# Side chains at the interface of a minibinder and a GIY-YIG protein

The target is a GIY-YIG domain-containing protein from Clostridiaceae.

Target sequence: MSRVVYYHKNFKVLKVGFTDYVVVRKHQSSYSQHSHLKSLHGAINLIKLIDSGRLPESDYLKESARRILKEKEFYSLKPA

Starting binder sequence: MSKAEQFEEAVEAFYAFVQRPEKAKKLSKEAKKKLKIISPKLDILSGYLEEMIGGKYKDPELREKYKKVKNEVIEVYKEIREELLRVINQ

Backbone model:
């Protein structure tokens, strides 16, 4: 069973297992196509980076952002 | 429990109370004080993560600073862990 462990504006973090977190949009409960993160603090920082209009540099976090955001939103982000 | 796991537990507990002020009110004065000590340390860690994401991932001085502050969070959390877990389950 997943549960919400963090919420900020249009995003939330679901804990889906032991050290297993997924960032999704606030009204979304499905995470089958989303990237899994091992760090809650890392997931929260991804949300903060996205909220500030910036794209993470690592390929893994970029793909996580791509799965969270609509196409238009994703391409509006600037490199971190 | 590994240091990484202890840190993530501390972060989970911290945000559980940040997001539930009605439960935070039930904490002792000491637990509230310790959470206020943890808060700026998490902000410092966020800044270090931004530097690492920005291309300094392998900078040994930055990684050592990051590790040191993570350990500080863990040590403060250990002092209040039992109370935080008890209160969050009420």
């Amino acid at each position: 069973m997943s549960r919400v462990v963090y919420y900020h504006k249009n995003f939330k973090v679901l804990k889906v297992g032991f050290t297993d977190y997924v960032v999704v949009r606030k009204h979304q409960s499905s995470y089958s196509q989303h990237s899994h993160l091992k760090s809650l603090h890392g997931a929260i920082n991804l949300i903060k980076l996205i909220d500030s209009g910036r794209l993470p540099e690592s390929d893994y976090l970029k793909e996580s952002a791509r799965r969270i955001l609509k196409e238009k939103e994703f391409y509006s982000l600037k490199p971190a | 429990m590994s240091k990484a796991e202890q840190f993530e537990e501390a972060v989970e507990a911290f945000y559980a109370f940040v997001q539930r002020p009605e439960k935070a009110k039930k904490l002792s004065k000491e637990a509230k004080k310790k959470l206020k000590i943890i808060s700026p340390k998490l902000d410092i860690l966020s800044g270090y993560l931004e530097e690492m994401i920005g291309g300094k991932y392998k900078d040994p001085e930055l990684r050592e600073k990051y590790k040191k502050v993570k350990n500080e969070v863990i040590e403060v959390y250990k002092e209040i862990r039992e109370e935080l877990l008890r209160v969050i389950n009420q």

All structures and binding outcomes described here are computed predictions, not measurements.

## Binder helix 3 and the start of helix 1

Step 1 makes the substitution E50N in binder helix 3, where Glu50 has no consistent contact with the target. If tested, this variant should come out ahead of the starting design. Asn50 hydrogen-bonds to target Asn45, while binder Ser46 loses its bond to that residue. A short amide, able to both donate and accept hydrogen bonds, probably suits this partner. The variant becomes the working design.

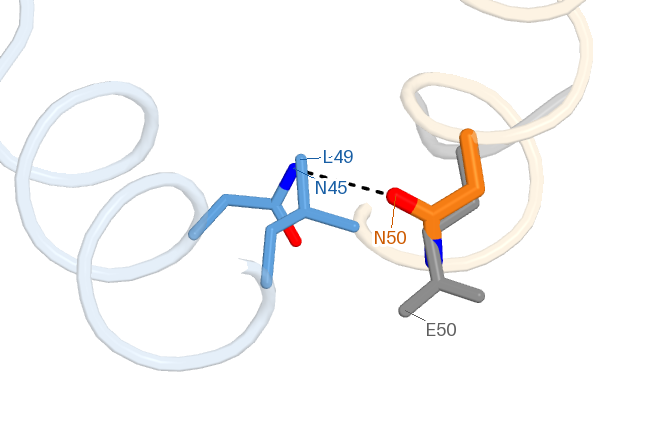
E50N beside target Asn45 and Leu49, with the old side chain in gray, the new one in orange and target residues in blue. In every panel, a dashed line is a polar contact in that particular model; only those that persist from model to model count as bonds in the text.

Step 2, E5I, replaces a glutamate in binder helix 1 that rests against target Phe18. Predicted binding of the target remains comparable. Ile5 touches the same ring, so a more hydrophobic side chain seems to add little here. Glu5 stays.

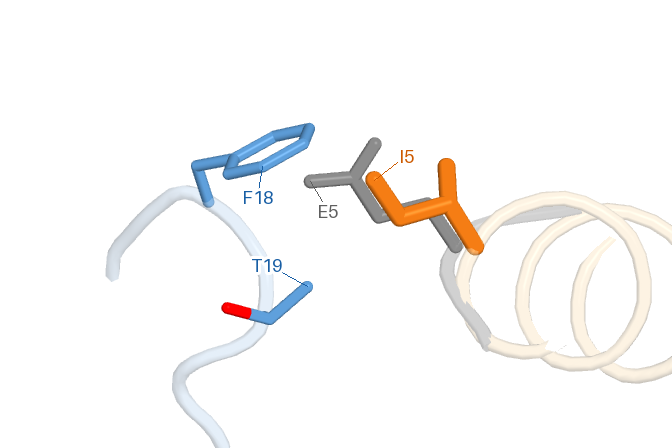
E5I beside target Phe18 and Thr19.

Step 3 makes I53W in helix 3, where the isoleucine touches target Glu57. For this variant, the predicted strength of binding grows. Trp53 lies against target Gly42, Asn45, Leu46, Leu49, Pro56 and Leu61, and its backbone hydrogen-bonds to that of Glu57. The broad indole ring probably covers a largely nonpolar patch that isoleucine cannot span. I53W joins E50N in the working design.

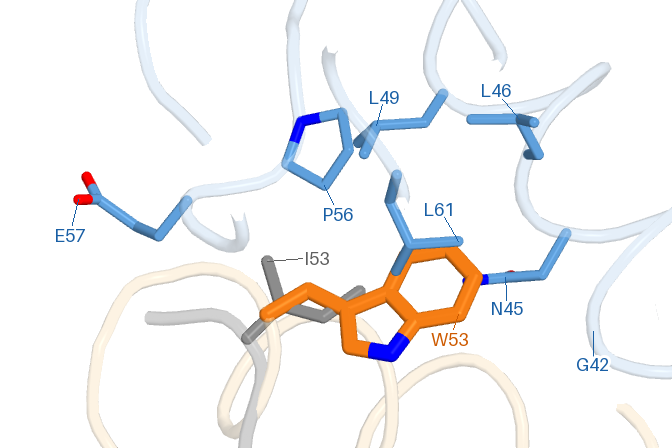
I53W among target Gly42, Asn45, Leu46, Leu49, Pro56, Glu57 and Leu61.

## Binder helix 1 opposite target His41

Step 4, V11R, changes a helix 1 valine that sits against target Leu40 and His41. Predicted affinity declines steeply from that of the working design. Arg11 cannot be placed reliably, so its contacts are unknown. A long, charged side chain plausibly fits poorly in a space occupied by a compact, nonpolar one. Val11 is retained.

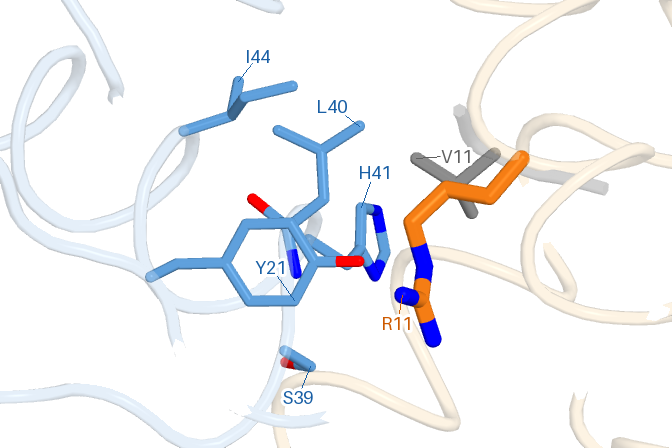
V11R near target Tyr21, Ser39, Leu40, His41 and Ile44.

Step 5 moves one helical turn back for F7L, replacing a ring that also touches target His41. Binding after this substitution is predicted to be much weaker. Leu7 makes no lasting contact with the target, although that loss alone may not account for so large a drop. Phe7 stays.

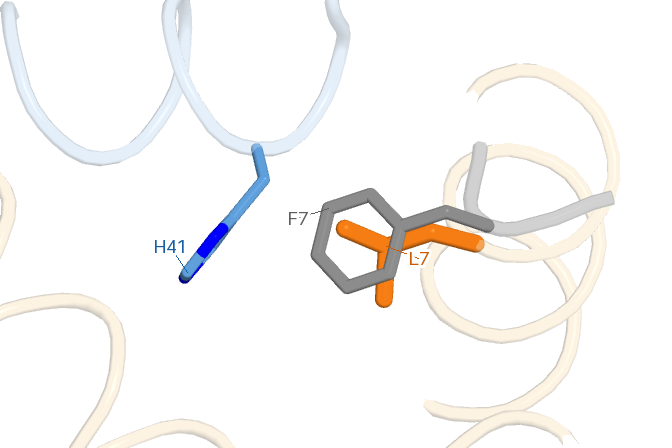
F7L beside target His41.

Step 6, F7Q, exchanges the same ring beside target His41 for a polar amide. If tested, it should come out far behind the working design. Gln7 finds no stable partner on the target. Binder Glu8 also loses its hydrogen bonds to target Ser39 and the His41 backbone, and now touches target Thr19 and Tyr21. This disturbance of a neighbor may contribute to the decline, and the substitution is dropped.

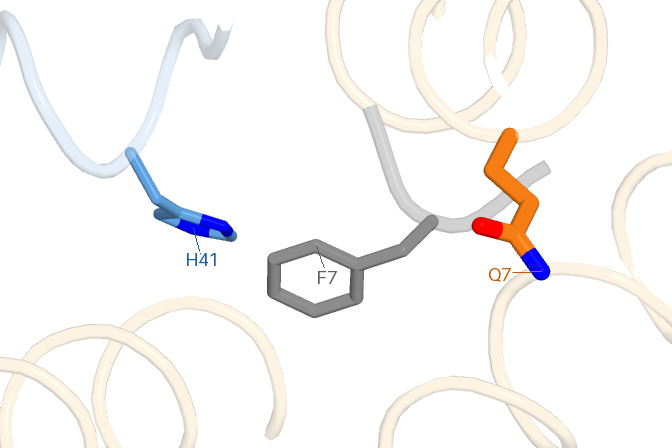
F7Q beside target His41.

## Binder positions 53 and 12

Step 7, W53K, replaces the tryptophan spread over the target patch around Leu46, Leu49 and Pro56. Modelled binding deteriorates sharply. Lys53 touches only target Leu61, and the backbone bond to target Glu57 is gone. A slender, charged chain apparently cannot replace the ring's broad surface, so Trp53 remains.

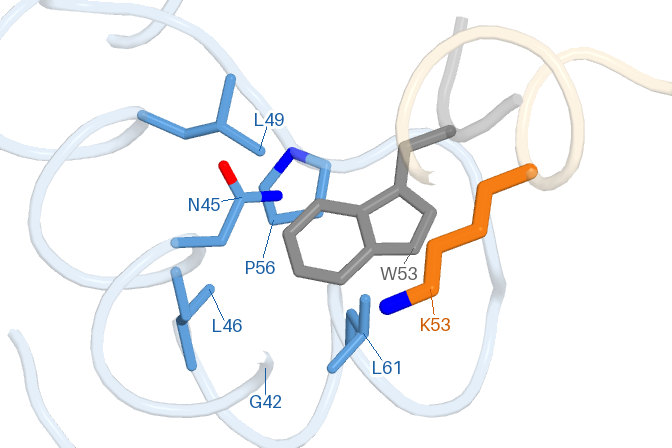
W53K among target Gly42, Asn45, Leu46, Leu49, Pro56 and Leu61.

Step 8 makes E12I in helix 1. In the working design, Glu12 forms salt bridges with target Arg3 and Lys15 and touches target Val5 and Leu40. For the variant, the computed strength of binding shrinks. Ile12 lies against target Lys15 and Leu40 but cannot pair with a charge, which is the likely cost. Binder Glu8 also trades its bonds to target Ser39 and the His41 backbone for one to Tyr21. Glu12 is kept.

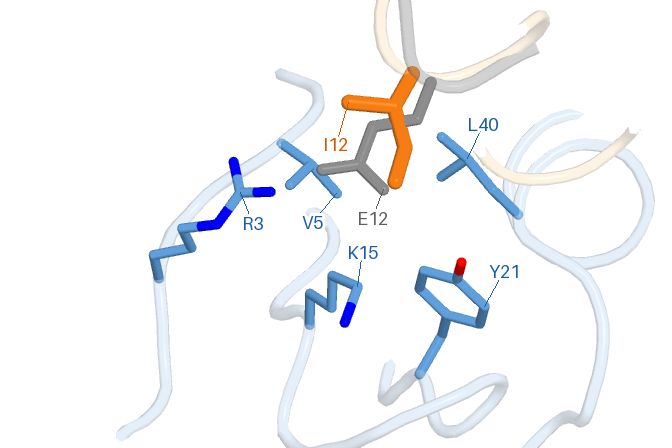
E12I near target Arg3, Val5, Lys15, Tyr21 and Leu40.

Step 9, W53M, puts a flexible, nonpolar side chain in place of the indole on the target's leucine-rich patch. Predicted affinity falls far below that of the working design. Like lysine, Met53 reaches only target Leu61. The two results suggest that this site needs size and shape as well as hydrophobicity. Trp53 stays.

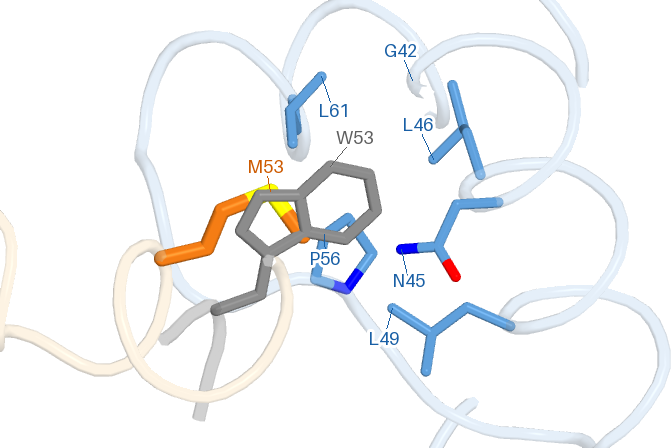
W53M among target Gly42, Asn45, Leu46, Leu49, Pro56 and Leu61.

## The target loop and helix from Lys38 to Lys48

Step 10 makes E8Q in helix 1. Glu8 rests against target Ser39 and hydrogen-bonds to it and to the backbone of target Leu40 and His41. Binding afterward is predicted to be about the same. Gln8 keeps these contacts except for the Ser39 hydrogen bond, suggesting that neither that bond nor the charge is essential. The working design is unchanged.

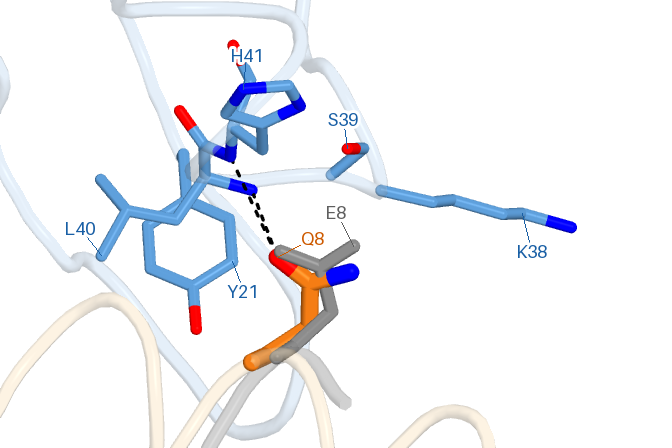
E8Q near target Tyr21, Lys38, Ser39, Leu40 and His41.

Step 11, E8N, places a shorter amide where the glutamate meets target Ser39, Leu40 and His41. If tested, it should come out ahead of the working design. Asn8 hydrogen-bonds to the backbone of target Lys38 and Leu40 and lies against target Tyr21, while binder Glu5 gains contact with target Thr19. Since glutamine offers the same amide without benefit, the shorter reach probably matches this backbone better. E8N is carried forward.

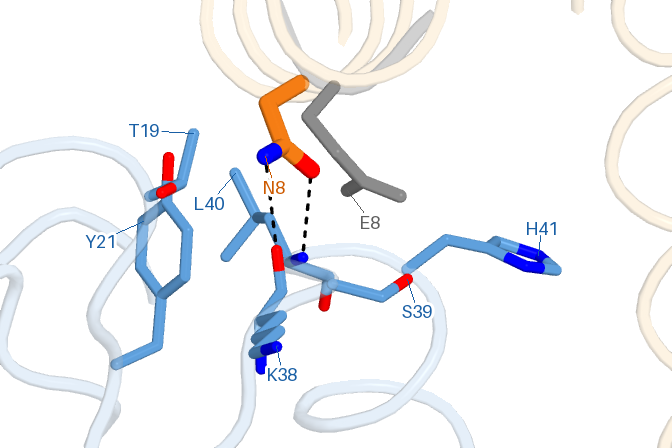
E8N near target Thr19, Tyr21, Lys38, Ser39, Leu40 and His41.

Step 12 makes S46T in helix 3, where Ser46 now hydrogen-bonds to both target His41 and Asn45. Predicted binding remains comparable. Thr46 keeps only the bond to His41, which also gains a bond from binder Tyr66 and loses one from the backbone of binder Leu42. These exchanges may roughly cancel. Ser46 stays.

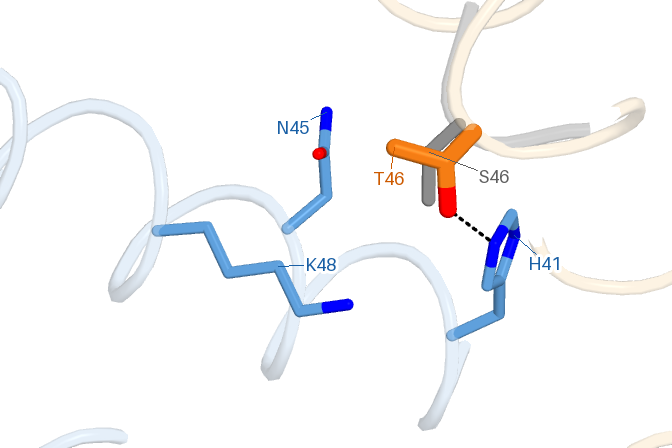
S46T beside target His41, Asn45 and Lys48.

Step 13, F7T, puts a small, branched residue in place of the ring against target His41. For this variant, the predicted strength of binding persists. Thr7 has no consistent target contact, just like leucine and glutamine, so the contacts do not explain why it is tolerated. Its neighbor is now Asn8 rather than Glu8, which may matter, but no variant isolates that effect. Phe7 is retained.

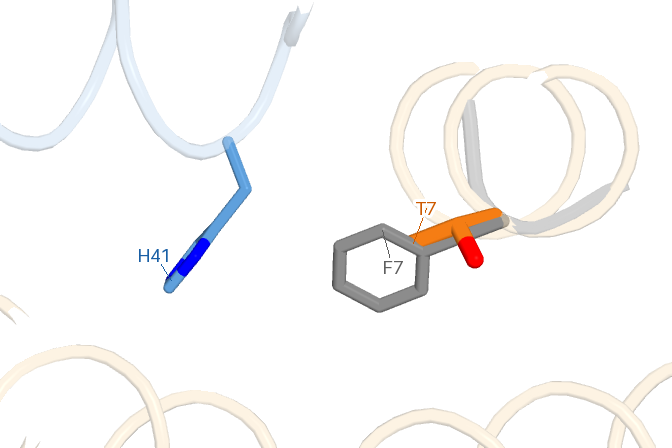
F7T beside target His41.

Step 14, N8T, replaces the amide that touches target Tyr21 and bonds to the backbone of target Lys38 and Leu40. Computed affinity shows a large decline. Thr8 still meets Tyr21 but makes neither backbone bond, and binder Tyr15 loses a hydrogen bond to target Lys48. Threonine's hydroxyl probably cannot reach the backbone as glutamate, glutamine and asparagine do. Asn8 stays.

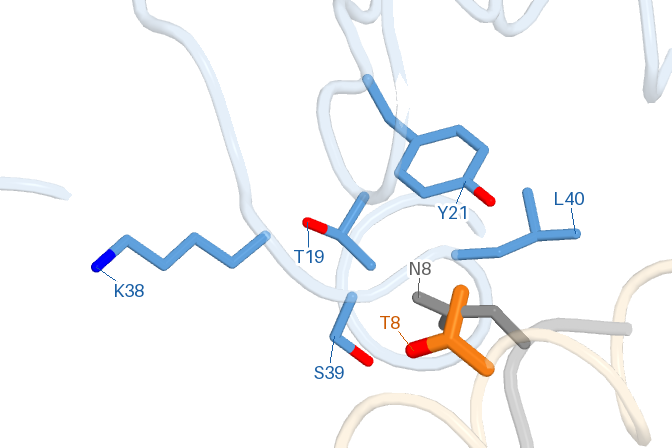
N8T near target Thr19, Tyr21, Lys38, Ser39 and Leu40.

Step 15, V11Y, introduces an aromatic ring where valine meets target Leu40 and His41. Binding is expected to be much weaker. Tyr11 keeps both contacts and adds target Ile44, but other contacts rearrange: the binder's Leu42 backbone and Ser46 lose their bonds to target His41 and Asn45, respectively, while binder Glu12 and Tyr66 form new ones. Together with V11R, this suggests that bulk at position 11 disturbs how the binder sits. Val11 remains.

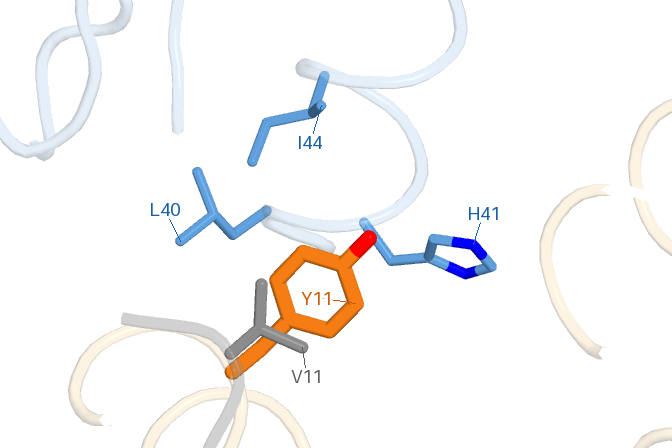
V11Y beside target Leu40, His41 and Ile44.

Step 16, S46Y, enlarges the serine bonded to target His41 and Asn45. If tested, the variant should come out behind the working design. Tyr46 lies against target His41, Ile44, Asn45 and Lys48 without the serine's hydrogen bonds. The bonds from binder Tyr15 to target Lys48 and from the binder's Leu42 backbone to His41 also disappear, although binder Tyr66 gains one to His41. The added surface apparently does not repay these losses, and Ser46 is kept.

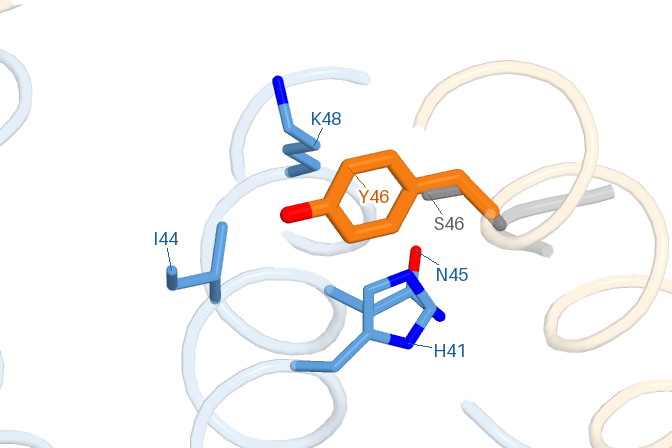
S46Y beside target His41, Ile44, Asn45 and Lys48.

Step 17, S46L, swaps the same hydroxyl partner of target His41 and Asn45 for a purely nonpolar side chain. Modelled binding deteriorates. Binder Leu46 touches target His41, Asn45 and Lys48, and binder Leu42 settles against His41, but the same hydrogen bonds are lost as with tyrosine. The site seems to favor a small hydroxyl-bearing residue, so Ser46 stays.

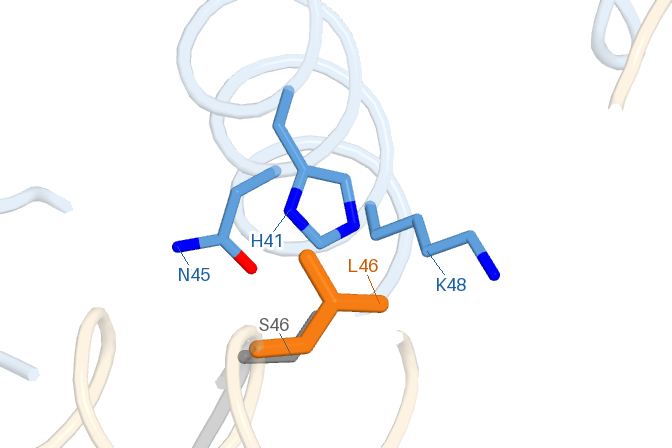
S46L beside target His41, Asn45 and Lys48.

## The ends of binder helix 1

Step 18, E5F, changes the glutamate that now touches target Phe18 and Thr19. For this variant, the expected strength of binding holds steady. Phe5 contacts Phe18 alone. With glutamate, isoleucine and phenylalanine faring alike, this position appears insensitive to side-chain chemistry. Glu5 remains.

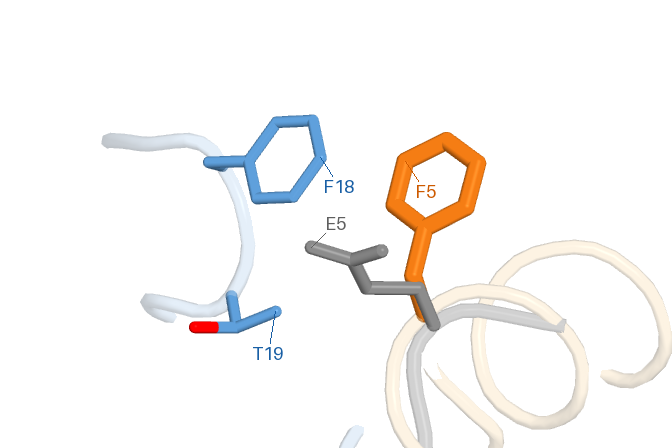
E5F beside target Phe18 and Thr19.

Step 19 makes Q19M, where the glutamine touches target Tyr6 and hydrogen-bonds to the backbone of target Tyr7. Predicted affinity shows no real departure from the working design. Met19 lies along target Val5, Tyr6 and Tyr7, and this wider contact may offset the lost hydrogen bond. Gln19 is kept.

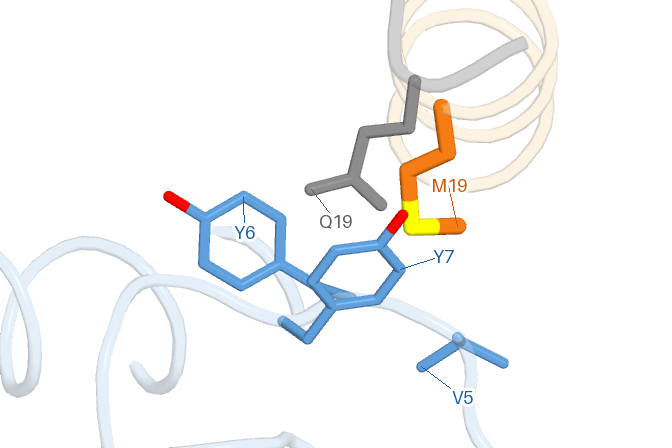
Q19M beside target Val5, Tyr6 and Tyr7.

## The whole interface

The best design in the series carries E8N, E50N and I53W. It is predicted to bind far better than the starting design, and its interface is modelled with confidence.

Final binder sequence: MSKAEQFNEAVEAFYAFVQRPEKAKKLSKEAKKKLKIISPKLDILSGYLNEMWGGKYKDPELREKYKKVKNEVIEVYKEIREELLRVINQ

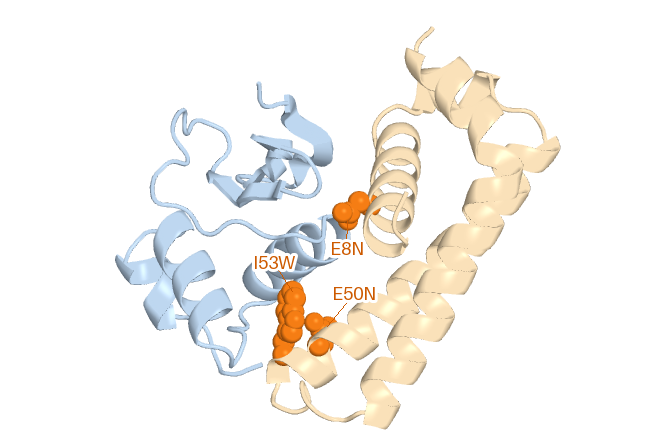
The final complex, with the target in pale blue, the binder in pale orange and the side chains that differ from the start as orange spheres.

On binder helix 3, the predictions favor tryptophan at position 53 to cover the patch around target Leu46, Leu49, Pro56 and Leu61. Isoleucine, methionine and lysine all fall short there. They also favor small polar residues nearby: asparagine at 50 for target Asn45, and serine or threonine at 46 for target His41.

On helix 1, they favor a side chain at position 8 that hydrogen-bonds to the target backbone around Leu40, with asparagine the best tried and threonine one to avoid. They prefer compact valine at 11 and an acidic residue at 12, facing target Arg3. Positions 5 and 19 tolerate the substitutions tried. Phenylalanine is the cautious choice at 7, where threonine is tolerated but leucine and glutamine, tried alongside Glu8, are costly.

Finally, the predictions disfavor bulk at binder positions 11 and 46. A larger side chain there can touch more of the target while displacing hydrogen bonds around it, and predicted binding is weaker despite the extra contact.